User: A glutamate on a helix of the DUF6966 domain-containing protein from Rathayibacter has an arginine, a tryptophan and a serine from a nanobody gathered around it. I want to understand this site.

The target sequence is: MSIDIMRETLRSLEELFISGKDNFWASVMHSLLNELDASLHPEDISNLSRKIIHMYGGMGTFGDAIIYSNGKYPRELNNDLSLLRTQLYKIANHLA

The starting nanobody is: QVQLVESGGGLVQAGDSLRLSCAASGLDFYRYVMGWFRQAPGREREFVASIRWSGRSTYGTDSVKGRFAISRDNAKNTMYLQMNSLKPEDTAVYYCAARSLVSLTLEYSYWGQGTQVTVSS

Co-folded model of the target and the binder:
């Protein structure tokens, strides 16, 4: 259940970044999904979760990522990003 | 304001194919995971398939995965379920459903009224 929520959250983030044409963060979400799907042991999940938590540090990190599309700040996409980012942090802390 | 309208149901023979459609309105289609559910008389509603706006799909059982194919046309706000090699066990009311991409519970929020599929042996 918790791992399923992490997977769905990461997929939603990937799709959101693709929709907003942010190839860097879309590729980061894709890579995390691949790591999650390759996880065989509980410690793999815990390690991945700690890696995700570390992404939320400081200016210029995932915690501060903003979607710009066509030179604009699409408010709806960034509201969705904020919700999904909060959910990912919660689930990663639960699984760490 | 959100409407999901199923169509394409009917009476068919075992082994036949049928294509269901779900027309969606009143929502920003690309922000939703779309799904098909079915309910046979006296049984609980069961998950059939879902599809994300990206085209990634999930199926409820191996029996369905081998015979059914879910798809979506984001330009037309329409989702489809291609049902091949139909069996009497597939007889049910089929429901279109939608859940937000950002849903925290993975539960579906919007539901259609259903379309009847009857497969005679």

Reply: That glutamate is the target's E15, numbering each chain sequentially rather than by an antibody scheme. The nanobody's CDR2 meets it, while CDR3 reaches from target E8 and S12 across to D80, L84 and Q87, all on helices. Every structure and outcome here is computed, with no experiment behind it.

User: What does L101V do in the nanobody's CDR3?

Reply: It ranks higher than the start and becomes the running best. Leucine packs against target S12 and hydrogen-bonds to it through the backbone. The shorter valine keeps only the bond, so the contacts do not explain the gain.

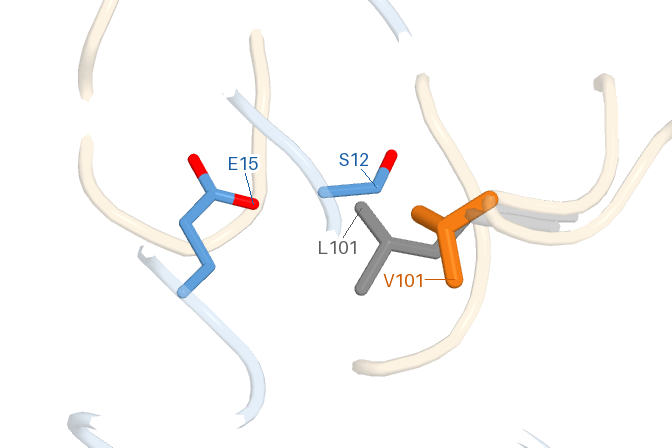
L101V beside target S12 and E15, with the old side chain gray, the new one orange and target residues blue. Dashes in these pictures mark polar contacts in a single prediction; the text goes by what most predictions agree on, which may be fewer bonds.

User: And L104G, further along that loop?

Reply: It brings a large predicted loss. L104 rests against target Q87, whereas the glycine variant cannot be placed reliably. Removing the whole side chain may both forfeit that contact and make the loop too flexible.

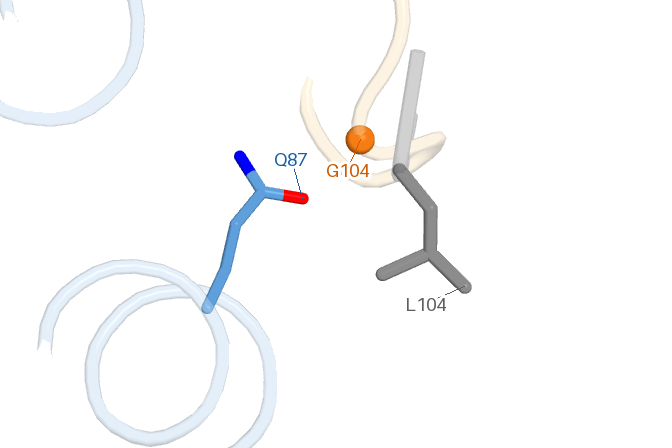
L104G with target Q87.

User: How does R99K fare in CDR3?

Reply: It underperforms in silico. R99 forms a salt bridge with target E8, and with lysine the binding geometry is uncertain. The charge is unchanged, so arginine's reach and flat, hydrogen-bonding tip probably matter too.

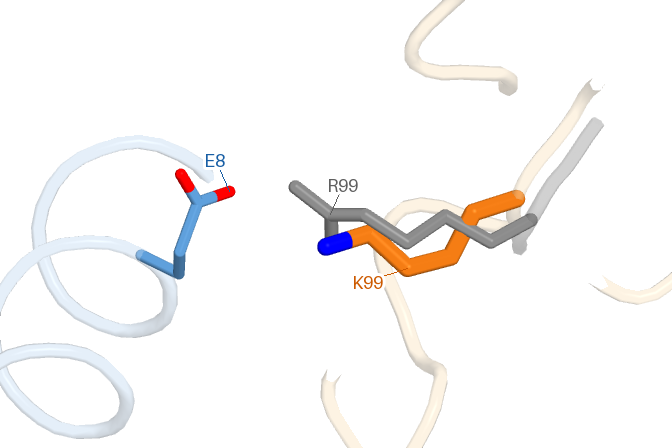
R99K with target E8.

User: What about R52N in CDR2?

Reply: It is expected to reduce affinity sharply. R52 forms salt bridges with target E8 and E15, hydrogen-bonds to S12 and the E8 backbone, and lies against R11 and E15. Short, neutral asparagine seems unable to span that network, and no dependable complex emerges.

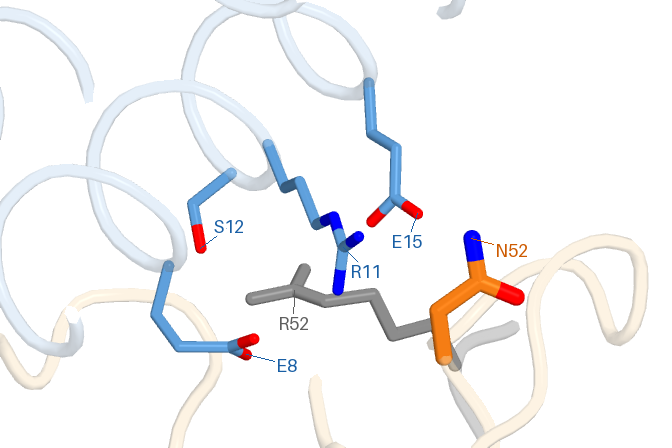
R52N laid onto the earlier design's pose, with target E8, R11, S12 and E15.

User: And R52Q, with a longer amide?

Reply: This variant also ranks far lower, with no trustworthy placement. Glutamine can donate hydrogen bonds, but it offers no positive charge to target E8 and E15, which may be the decisive lack.

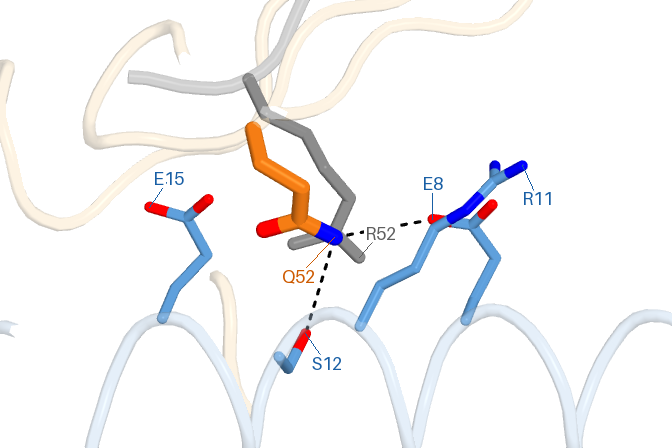
R52Q with target E8, R11, S12 and E15.

User: What happens with L106W in CDR3?

Reply: It is predicted to diminish binding greatly. L106 sits against target D4, I5 and E8, near the start of the chain. The tryptophan variant has no reliable model, so I can only infer that its broad ring fits poorly where leucine lies.

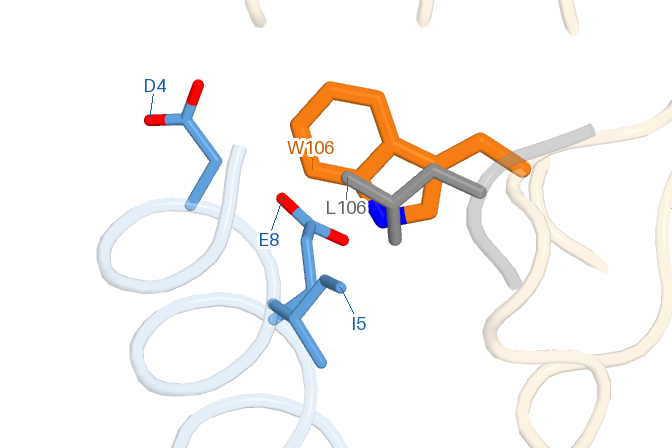
L106W with target D4, I5 and E8.

User: What does L104A do?

Reply: It outperforms the running best in silico and is carried forward alongside V101. Alanine still touches target Q87, and its backbone now hydrogen-bonds to that residue. Given the glycine result, a methyl group may be enough to steady the loop while letting it approach more closely than leucine does.

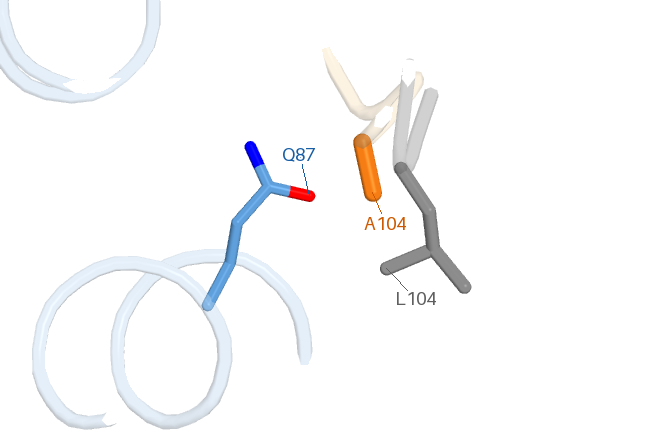
L104A with target Q87.

User: How about R52Y?

Reply: The result is a large predicted loss. Tyrosine hydrogen-bonds to target E8 and S12 and packs against R11, S12 and E15, but arginine's salt bridges are gone. Nearby, binder R56 gains a salt bridge to E15, S54 trades packing on E15 for a backbone hydrogen bond, and T58 bonds to R11. These additions apparently cannot replace a positive charge between the glutamates.

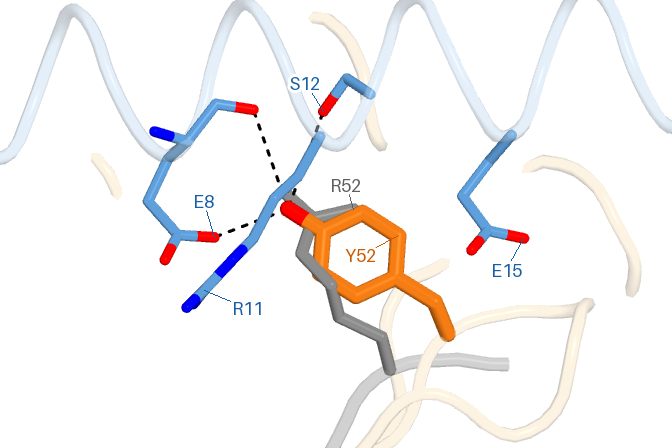
R52Y with target E8, R11, S12 and E15.

User: What about the isomer swap L106I?

Reply: It ranks far below the running best. Isoleucine keeps target I5 and E8 but loses D4, while binder W53 picks up target S19. Branching closer to the backbone changes the side chain's shape, and together with the tryptophan result this suggests a fit particular to leucine.

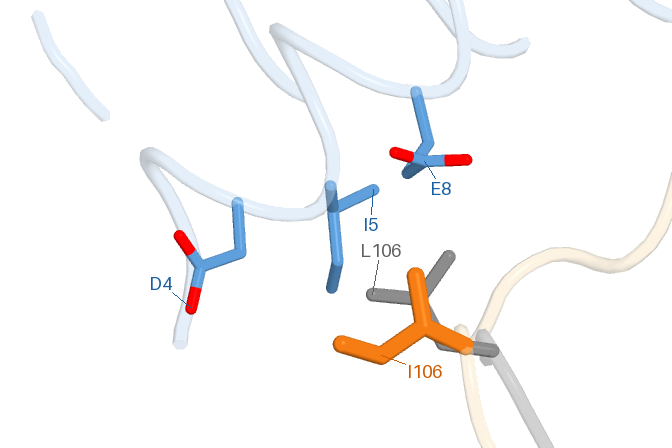
L106I with target D4, I5 and E8.

User: And S103K in CDR3?

Reply: It underperforms badly in silico. Serine and lysine alike only graze target Q87. Elsewhere, binder Y30 gains a hydrogen bond to target D80 and W53 gains contact with S19, so the contacts give no clear reason for the drop.

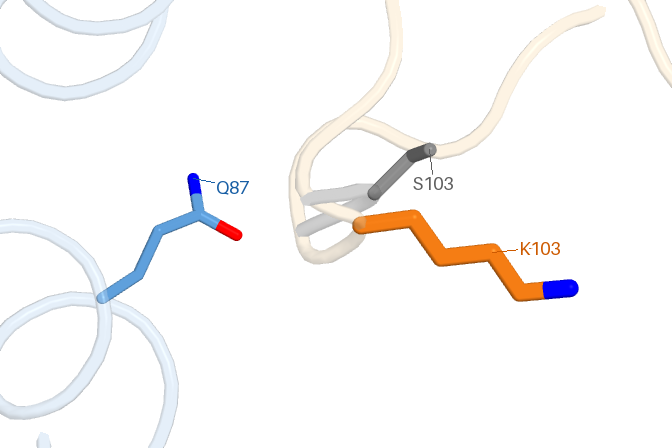
S103K with target Q87.

User: What does the opposite charge, S103D, do?

Reply: The ranking is essentially unchanged, so the running best keeps serine. Aspartate, like serine, hardly reaches target Q87. The position seems to contribute little directly, although the lysine result shows that it does not accept everything.

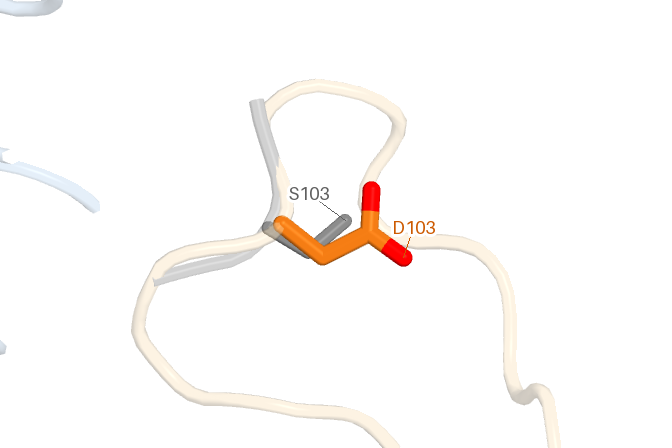
S103D, with no target residue close enough to be drawn.

User: How does R99H do?

Reply: It is expected to reduce affinity substantially. The prediction settles on no convincing complex. Histidine is shorter than arginine and mostly uncharged at neutral pH, so it is probably an even poorer partner for target E8 than lysine.

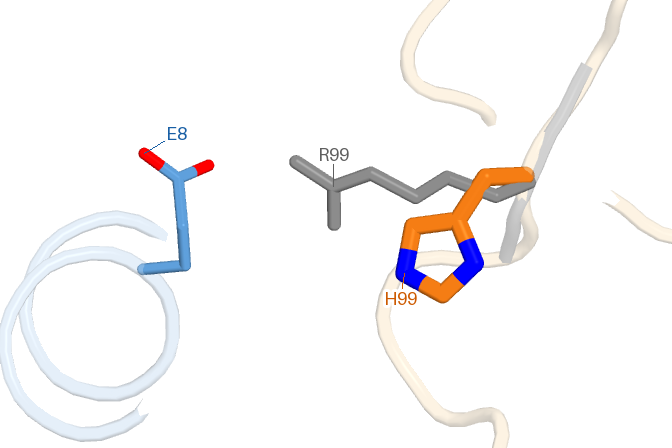
R99H laid onto the earlier design's pose, with target E8.

User: What about R52Q now that A104 is in place?

Reply: Again there is a large predicted loss, and the binding geometry is unresolved. The edit in CDR3 evidently does not make up for giving up arginine's salt bridges to target E8 and E15.

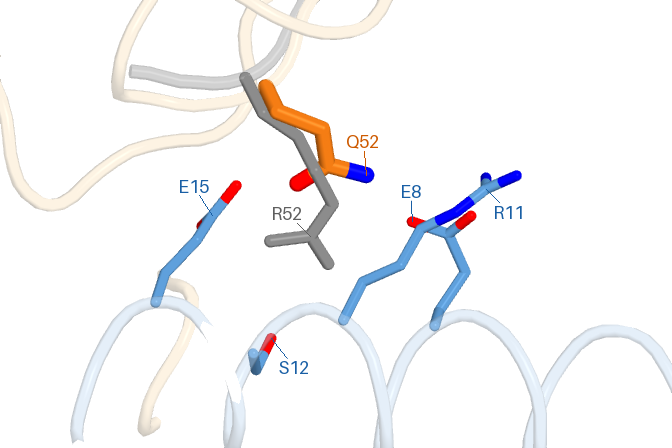
R52Q in the A104 design, laid onto the earlier pose with target E8, R11, S12 and E15.

User: What does V101W do?

Reply: It is predicted to boost binding greatly and becomes the running best. Tryptophan retains valine's backbone hydrogen bond to target S12, packs against S12, E15, L16 and L77, and hydrogen-bonds to D80. Its ring appears to fill the space between helices, covering the leucines while offering its NH to the aspartate.

Binder Y30 also gains contact with target L77, and W53 with I18 and S19. The backbone bond from A104 to Q87 disappears, seemingly an affordable price.

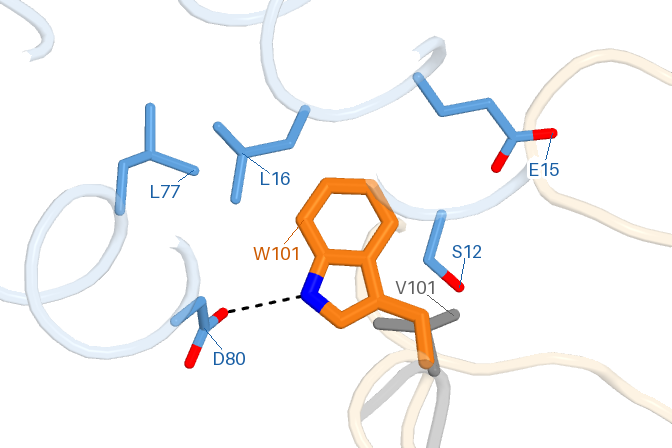
V101W with target S12, E15, L16, L77 and D80.

User: And W101P?

Reply: It ranks far lower, and the model cannot dock it with confidence. Proline removes the ring that reaches target L16, L77 and D80. It also lacks a backbone NH and constrains the loop, which could disrupt the bond to S12 that leucine, valine and tryptophan all make.

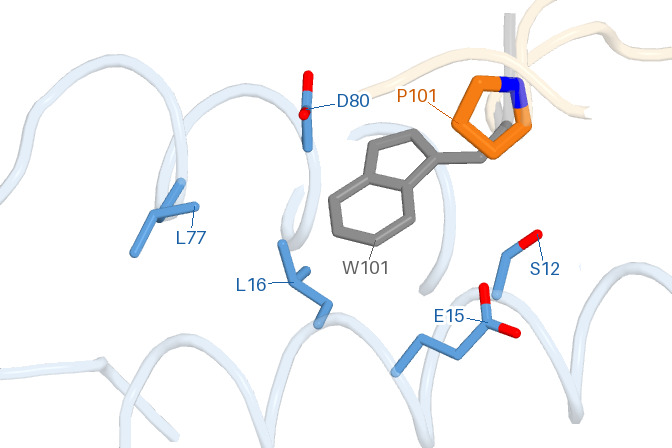
W101P with target S12, E15, L16, L77 and D80.

User: How does W53Y fare in CDR2?

Reply: It performs about the same in silico, and W53 stays. Tryptophan lies against target E15, I18 and S19, whereas tyrosine merely brushes E15. That packing therefore seems to add little.

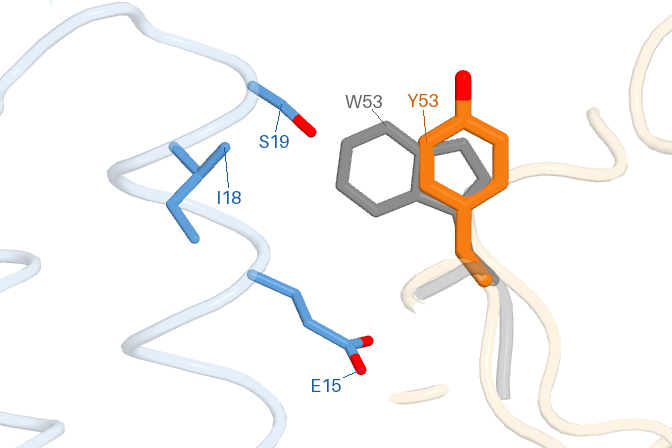
W53Y with target E15, I18 and S19.

User: What about V102T in CDR3?

Reply: There is no appreciable predicted change, so V102 remains. Threonine has nearly valine's shape and keeps its contacts with target D80, L83 and L84. This partly polar patch apparently accepts a hydroxyl in place of a methyl.

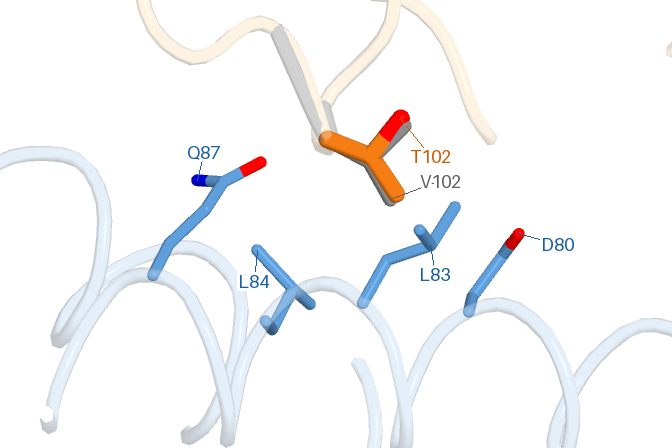
V102T with target D80, L83, L84 and Q87.

User: And R56Q in CDR2?

Reply: It ranks level with the running best and is not carried forward. R56 lies against target R11, putting like charges close together. Glutamine keeps the contact without the charge, so any repulsion is probably mild or offset by the nearby glutamates.

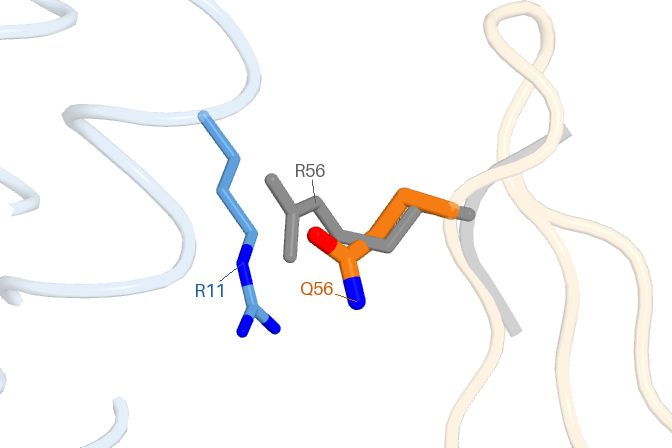
R56Q with target R11.

User: Which design is best overall?

Reply: The one carrying L101W, reached through valine, and L104A. It ranks far higher than the start, and its interface is predicted with confidence.

Its sequence is: QVQLVESGGGLVQAGDSLRLSCAASGLDFYRYVMGWFRQAPGREREFVASIRWSGRSTYGTDSVKGRFAISRDNAKNTMYLQMNSLKPEDTAVYYCAARSWVSATLEYSYWGQGTQVTVSS

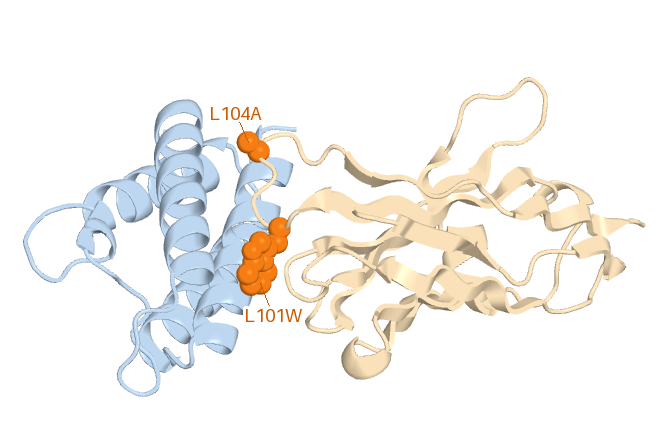
The whole final complex, with the target pale blue, the binder pale orange and the side chains that differ from the start as orange spheres.

User: So what does this target want from a binder?

Reply: The predictions favor arginines facing its acidic residues: binder R52 between target E8 and E15, and R99 at E8. Binder R31 also pairs with target E76 and D80, though no variant tests it. Across the helices, they favor tryptophan at binder position 101, covering target L16 and L77 and bonding to D80. They also favor small alanine at 104 against target Q87, and leucine at 106 against D4, I5 and E8.

There is latitude in the binder for tyrosine at 53, glutamine at 56, threonine at 102 and aspartate at 103. The predictions argue against replacing R52 or R99, and against proline at 101, lysine at 103, glycine at 104, and tryptophan or isoleucine at 106.